The surface this nanobody starts out covering is a helical stretch of an EthD domain-containing protein from Mycena. Exposed glutamates sit beside leucines there, and a largely hydrophobic patch continues past a phenylalanine.

Target sequence: MPQKSIKRNQHFNHDTTSKMTIRLIALMHRLPHVSFEEFDRHWGEIHGPLINSLPAVKSGLVKYKQFHISPETNAVLAARGLTIMPYDGIVEWEAEKLEDILELFASEEITQKILPDEKNFFERGSVQVITGDWKF

Starting nanobody: QWQLVESGGGLVQAGGSLRLSCTASGFAIRYYIMGWYRQTAGNEREWVAFISILGRTTYADSVKGRFTISRDNAKNTVYLQMNSLKPEDTAVYYCATLFPLYGVRLQYWGQGTPVTVSS

Computed backbone of the complex, before any changes:
């Protein structure tokens, strides 16, 4: 790879989005007594805005995205023989360094704002995580 | 086999300074909140200072302006610079690591280093 591709920050709007980053994906299960529709609504309409209000997320230090599952489309694919992953939602965290994500996770704001809301929809104990990055 | 080893304690005159060190082995401190506590005979351990994963510091009111916590992730070591020492600072000082992940706290302690401040 040419040297300039490592230092492309000045010529590309990202600055930081095109750099080598740490991407952490969390795979979520809803609480047993919460319907998928209630999980999906609460996560997108209530929980997401709470996450976006956190200083590290507002500033862009840590980026947060929600991948909302399409049960109808998954059913079509399952009928065609594909195996569908058993998760209700996928969240992505992105930052320049793992330390940025861990600092957010350890913050008082997570404990005070985010954890109480998770009890309404989300089974914290079943979360699985993976890290990696997009190549294409 | 995580291990935290404190050093740098000793006897010092009031108004003097000491620098405590805490070196970790078995894990990388860069991913953890690090801190110092102290304990006097017959009392519970008292929090002194924390340093976050990104280096943000907090201090107990009793030591603000006199003590400075710092970290050197490359050396896997956390420090406590103690200035303007008072006899009330006499205690065994303990290094600790803390990993609060969504409210779950993992805390691990060193064995301590004694500090005596004579009047």
């Amino acid at each position: 790879m040419p040297q300039k591709s490592i230092k492309r920050n000045q010529h590309f709007n990202h600055d930081t989005t095109s750099k080598m980053t740490i991407r952490l994906i969390a795979l979520m299960h809803r609480l047993p007594h919460v319907s998928f529709e209630e999980f999906d609504r609460h996560w997108g309409e209530i929980h997401g805005p709470l996450i976006n209000s956190l200083p590290a997320v507002k500033s862009g230090l840590v980026k947060y995205k929600q991948f909302h599952i399409s049960p109808e489309t998954n059913a079509v694919l399952a009928a065609r023989g594909l195996t569908i992953m058993p998760y209700d939602g996928i969240v992505e965290w992105e930052a320049e360094k793992l330390e940025d994500i861990l600092e957010l996770f350890a913050s008082e704001e997570i404990t005070q704002k985010i954890l109480p809301d998770e009890k309404n929809f989300f089974e914290r104990g079943s979360v699985q995580v993976i890290t990696g990055d997009w190549k294409f | 086999q995580w291990q935290l080893v404190e050093s740098g304690g000793g006897l010092v005159q009031a108004g003097g300074s000491l620098r405590l060190s805490c070196t970790a082995s078995g894990f990388a401190i860069r991913y953890y909140i690090m801190g110092w506590y102290r304990q006097t005979a017959g009392n519970e351990r008292e929090w002194v200072a924390f340093i976050s994963i990104l280096g943000r510091t907090t201090y107990a009111d009793s030591v603000k302006g006199r003590f400075t916590i710092s970290r050197d992730n490359a050396k896997n070591t956390v420090y406590l610079q103690m200035n303007s020492l008072k006899p009330e600072d006499t205690a065994v000082y303990y290094c600790a690591t803390l990993f609060p992940l969504y409210g779950v706290r993992l805390q691990y302690w060193g064995q301590g280093t004694p500090v005596t401040v004579s009047s």

None of these binders has been made or assayed, so every structure and every effect on binding is a prediction. Numbering runs sequentially along each chain, without an antibody scheme.

In the starting model, Arg30 of CDR1 forms a salt bridge with target Glu99, Tyr31 rests against target Leu98, Glu99 and Leu102, and Ile33 meets target Ala106. CDR2 gathers around target Glu103, offering hydrogen bonds from Ser52 and the backbones of Ile53 and Leu54, plus a salt bridge from Arg56. Tyr102 of CDR3 reaches the patch around target Phe105. Each mutant is built on and compared with the best design so far, which I call the reference.

R30W/I53L/Y102E is computed to be unfavorable. In the reference, binder Arg30 pairs with target Glu99, binder Ile53 lies against target Glu99, Leu102 and Glu103, and binder Tyr102 contacts target Phe105, Ile110, Leu115, Glu118 and Arg124. The mutant cannot be placed reliably on the target. Losing a salt bridge and putting a carboxylate among hydrophobic residues could both hurt, but the replacements cannot be judged separately.

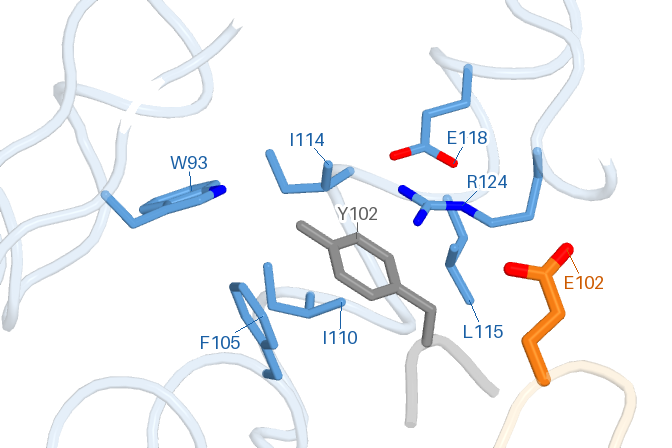
Y102E, overlaid on the reference pose near target Phe105, Leu115 and Glu118, with the old side chain gray, the new one orange and target residues blue. These views use one predicted model apiece and draw its polar contacts as dashes; a bond that most other predictions lack is treated as absent in the text.

I53K alone is expected to reduce affinity. A lysine might seem well placed between target Glu99 and Glu103, but the isoleucine it replaces also covers target Leu102. No dependable binding mode emerges, so I can only infer that a long, charged chain is a poor substitute for compact hydrocarbon here.

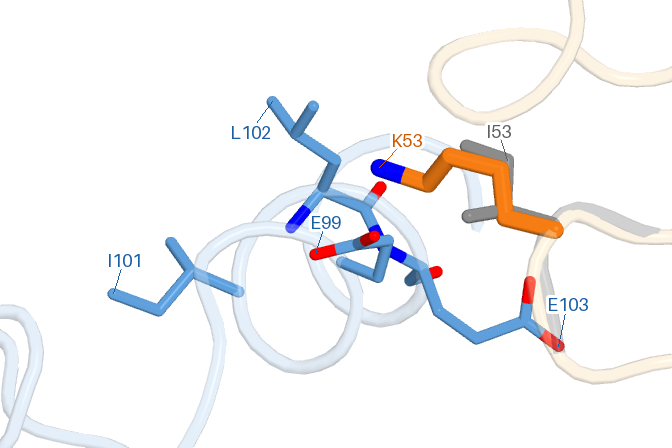
I53K, overlaid on the reference pose, with target Glu99, Leu102 and Glu103.

With I53F, the computed effect is again unfavorable, and the complex is again uncertain. Phenylalanine keeps the position nonpolar, which suggests that hydrophobicity is not enough. The ring may be too large, or poorly shaped, for the spot isoleucine fills against the target helix.

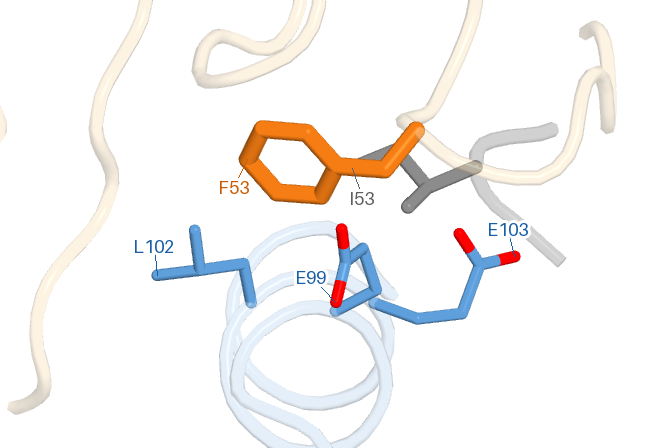
I53F beside target Glu99, Leu102 and Glu103.

R30S is expected to reduce affinity. Serine is too short and lacks the charge to reproduce the arginine's salt bridge with target Glu99, and the mutant has no well-defined placement. As a single replacement, it is reasonable evidence that binder Arg30 contributes, probably through that charge pair.

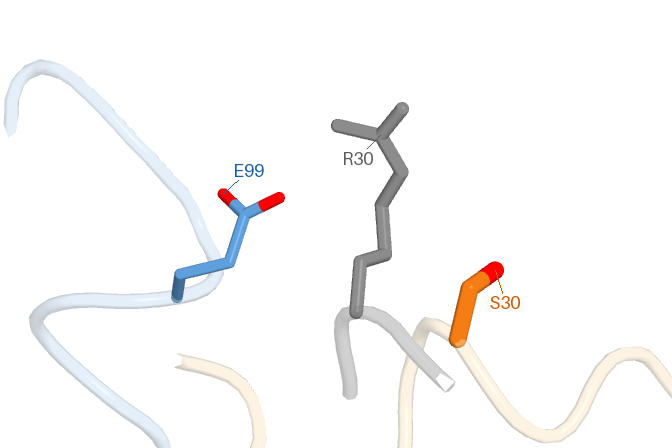
R30S opposite target Glu99.

S52K/L54I/Y102W is computed to be roughly neutral. Binder Lys52 leans on target Glu103 where serine made a hydrogen bond. Binder Ile54 still touches target Glu99 and Glu103 but gives up the backbone hydrogen bond to the latter. Binder Trp102 keeps the tyrosine's neighbors, adds target Ile114 and hydrogen bonds to target Glu118. Gains in CDR3 may offset losses in CDR2, and the starting design remains the reference.

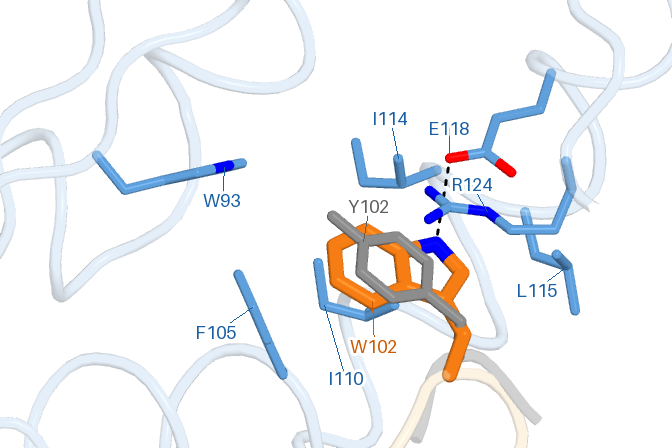
Y102W among target Phe105, Ile110, Ile114, Leu115 and Glu118.

G103N is expected to enhance affinity greatly. The glycine only grazes target Leu115, and the asparagine only brushes target Arg124, Gly125, Ser126 and Val127, so its own contacts explain little. The binder, however, shifts. Its Pro100 now meets target Leu102 and Phe105, and its Leu101 reaches Leu24 on a target strand. In exchange, binder Tyr102 leaves target Ile110 and Leu115, and binder Leu54 leaves target Glu99. The benefit probably comes from this reseating of CDR3's nonpolar side chains. The mutant becomes the reference.

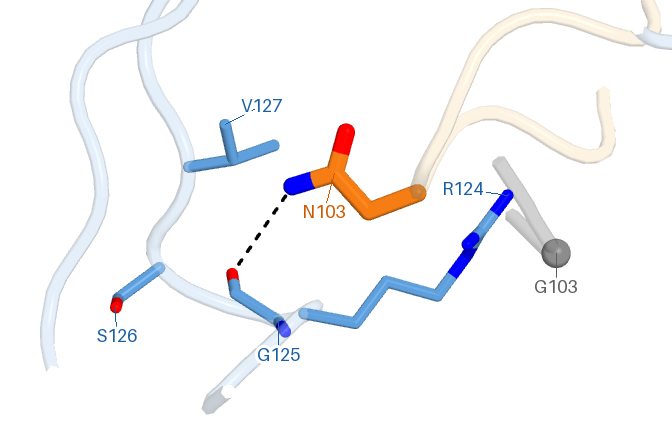
G103N near target Arg124 through Val127, with the previous binder overlaid on the new pose.

For S52G, the computed effect is strongly unfavorable. Glycine removes the hydroxyl that hydrogen bonds to target Glu103, and no reliable complex is found. The earlier Lys52 mutant also lacks that bond but still has a side chain against the glutamate. Glycine offers neither, and may also loosen CDR2.

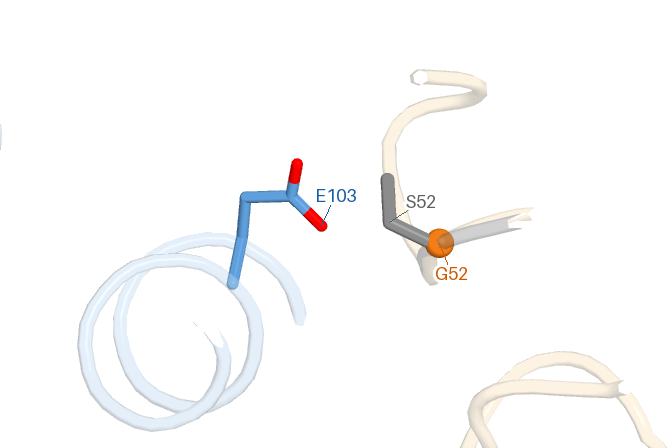
S52G, overlaid on the reference pose, next to target Glu103.

P100I is computed to be favorable and is carried forward with Asn103. Oddly, the isoleucine makes only light contact with target Leu102, Phe105 and Ala106, where proline sits more snugly. The gains appear elsewhere: binder Leu54 returns to target Glu99, and binder Asn103 settles against target Arg124 and Gly125. Releasing proline's backbone constraint may let the loop fit better.

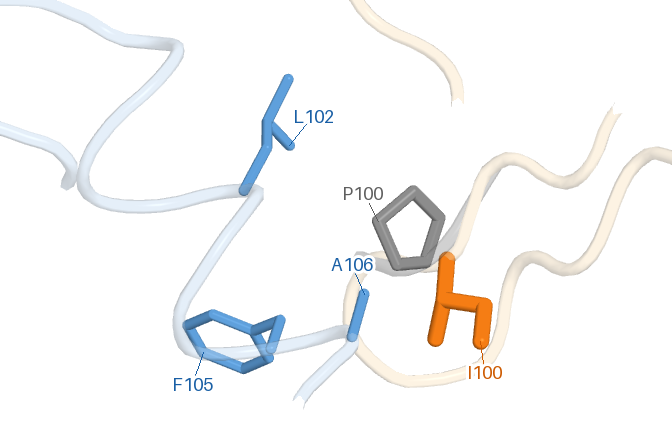
P100I facing target Leu102, Phe105 and Ala106.

I53P/N103G/Q107E is expected to reduce affinity sharply. Binder Pro53 has no amide hydrogen to donate to target Glu103, and it keeps contact with target Glu99 while losing Leu102. Binder Gly103 gives up the asparagine's packing and its hydrogen bond to the backbone of target Gly125. Binder Glu107 skims target Gln3 and Lys4, where glutamine has no lasting contact. The binder also shifts, and its Tyr102 loses target Val129. No one replacement can be blamed from this result.

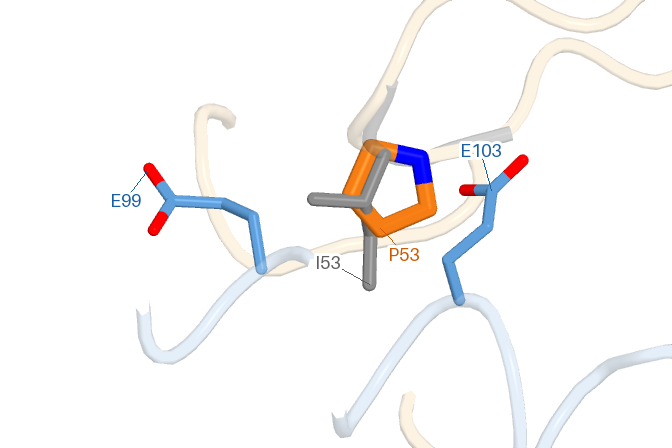
I53P near target Glu99 and Glu103, with the previous binder overlaid on the new pose.

R30Y/I53Y/Y102W is computed to be very unfavorable, with no trustworthy placement on the target. By now the reference's Tyr102 is enclosed by target Ala26, Phe105, Phe122, Val127 and Val129, hydrogen bonding to target Trp93 and, through its backbone, to target Arg124. Tryptophan, tolerated in a mutant of the starting design, may not fit these surroundings. But losing binder Arg30 and putting a ring at binder position 53 have each been unfavorable alone, so they could account for the result too.

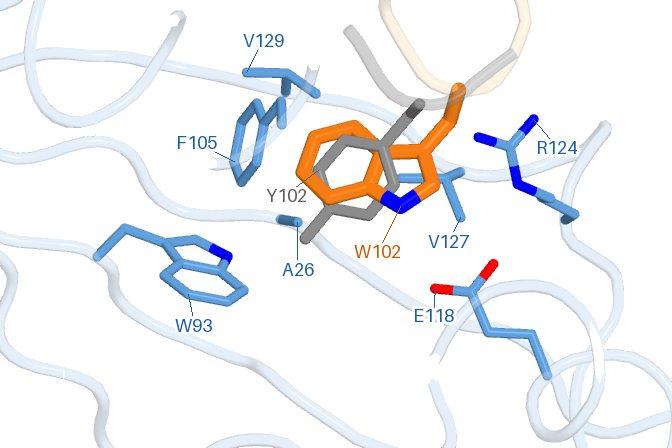
Y102W among target Ala26, Trp93, Phe105, Val127 and Val129.

I53P/L98K/N103G is expected to enhance affinity and becomes the reference. Binder Pro53 again gives up the backbone hydrogen bond, but this time it rests on target Leu102. Binder Gly103 only brushes target Arg124, and neither leucine nor lysine at binder position 98 has a steady target contact. Elsewhere, binder Ile100 closes onto target Phe105, and binder Arg105 hydrogen bonds to the backbone of target Arg124. Binder Tyr102 trades its hydrogen bond to that arginine for packing and loses target Val129.

This mutant differs from the earlier proline mutant only in carrying L98K instead of Q107E, so those peripheral positions separate two very different outcomes. Added positive charge may suit an acidic surface better than added negative charge, or Lys98 may reshape CDR3. The contacts do not settle it.

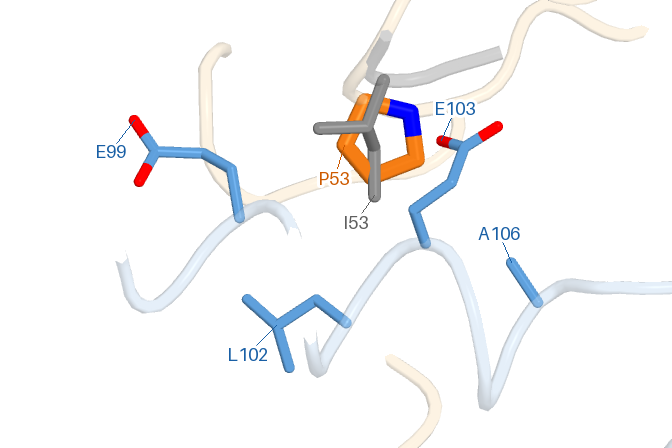
I53P beside target Glu99, Leu102, Glu103 and Ala106.

The computed effect of I29V/S52T/P53F is strongly unfavorable. Locally it looks fine: binder Thr52 keeps the hydrogen bond to target Glu103, and binder Phe53 touches target Glu99, Leu102 and Glu103 while restoring the backbone hydrogen bond. Binder position 29 stays out of steady contact. Yet binder Tyr31 loses target Leu102, and binder Ile100 and Leu101 lose target Phe105 and Leu24, respectively. A bulky ring may prop the interface open, consistent with I53F, although the other replacements could contribute.

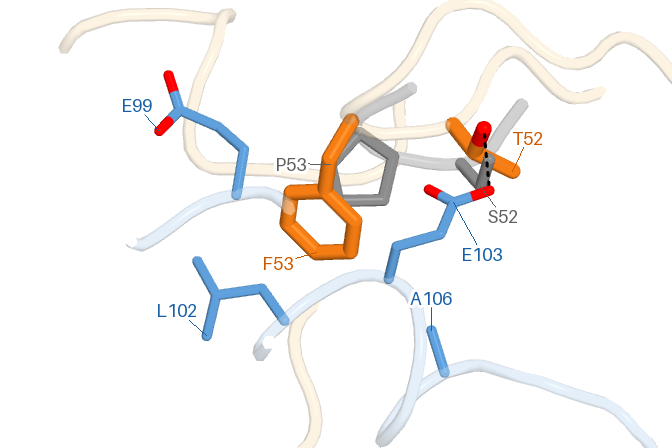
P53F and S52T with target Glu99, Leu102, Glu103 and Ala106.

L101W is expected to reduce affinity substantially. The binder's leucine fits among target Leu24, Leu102 and Phe105, where helix meets sheet. With tryptophan there is no convincing complex, most likely because the rigid indole is too big for that space.

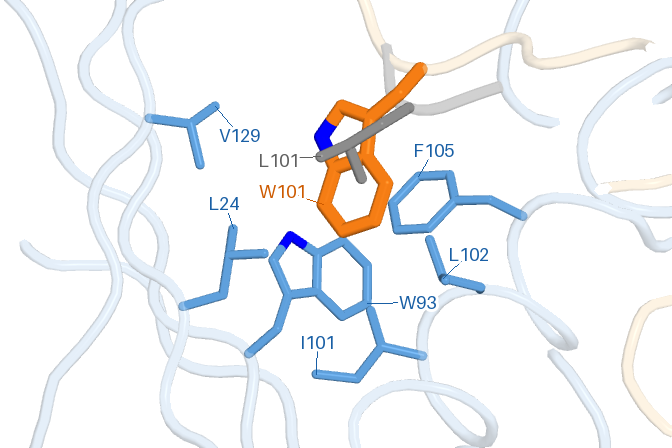
L101W among target Leu24, Trp93, Leu102 and Phe105.

I100Q is computed to be highly unfavorable. Glutamine swaps the isoleucine's nonpolar contact with target Phe105 for hydrogen bonds to that residue's backbone and to target Thr111. Binder Ser52 and Leu54 also gain packing against target Glu103 and Asp100, respectively. Against that, binder Pro53 leaves target Leu102, binder Leu101 leaves target Leu24, and binder Tyr102 leaves target Arg124. The new hydrogen bonds, which must compete with water, apparently do not repay the lost packing.

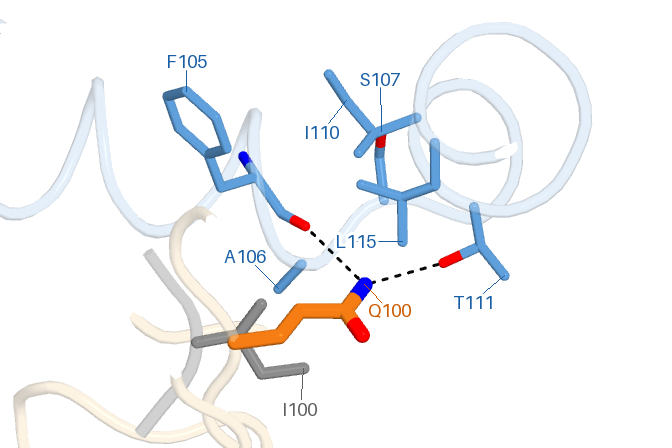
I100Q near target Phe105, Ala106 and Thr111.

Y102E on its own is expected to reduce affinity greatly. The reference tyrosine nestles among target Ala26, Phe105, Phe122, Arg124 and Val127 and hydrogen bonds to target Trp93. The mutant cannot be positioned with confidence. Glutamate presumably underfills this mostly nonpolar pocket and pays heavily to bury its charge.

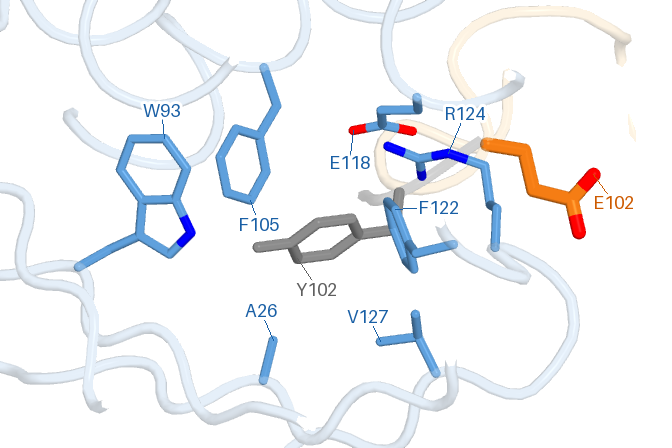
Y102E among target Ala26, Trp93, Phe105, Phe122 and Val127.

The best design overall is the start plus I53P/L98K/P100I, with position 103 back at glycine. Its interface is modelled with confidence, and its predicted affinity is far better than the starting nanobody's.

Final nanobody: QWQLVESGGGLVQAGGSLRLSCTASGFAIRYYIMGWYRQTAGNEREWVAFISPLGRTTYADSVKGRFTISRDNAKNTVYLQMNSLKPEDTAVYYCATKFILYGVRLQYWGQGTPVTVSS

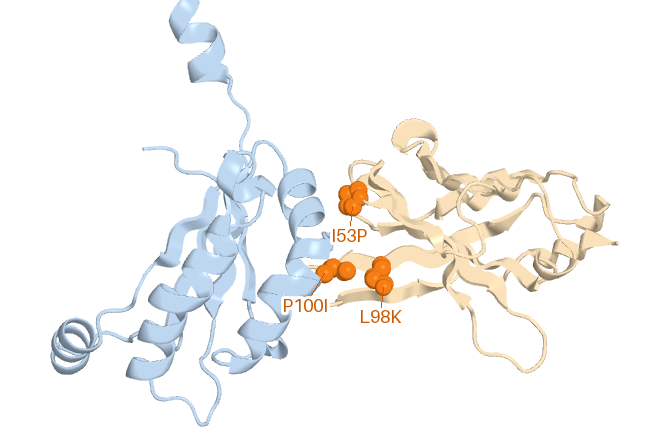
The final complex, with the target pale blue, the binder pale orange and the side chains changed by I53P/L98K/P100I as orange spheres.

The predictions favor a binder that gives the target's helical glutamates polar partners and fills the neighboring hydrophobic surface with well-sized side chains. For target Glu99, that means arginine at binder position 30. For target Glu103, it means binder Ser52, Arg56 and the Leu54 backbone. Binder Tyr31, Phe99 and a compact nonpolar residue at 53 cover target Leu102, while binder Ile33 covers target Ala106.

In CDR3, the models prefer isoleucine at 100 against target Phe105, leucine at 101 reaching target Leu24, and tyrosine at 102 filling the pocket and bonding to target Trp93, with binder Arg105 holding the backbone of target Arg124. Binder Lys98 belongs to the favored combination, though its own contribution is unresolved. On the binder, the predictions argue against removing the charge at 30, glycine at 52, lysine or an aromatic ring at 53, tryptophan at 101, and polar substitutes such as glutamine at 100 or glutamate at 102. They also disfavor extra local contacts that come at the cost of CDR3's hydrophobic fit.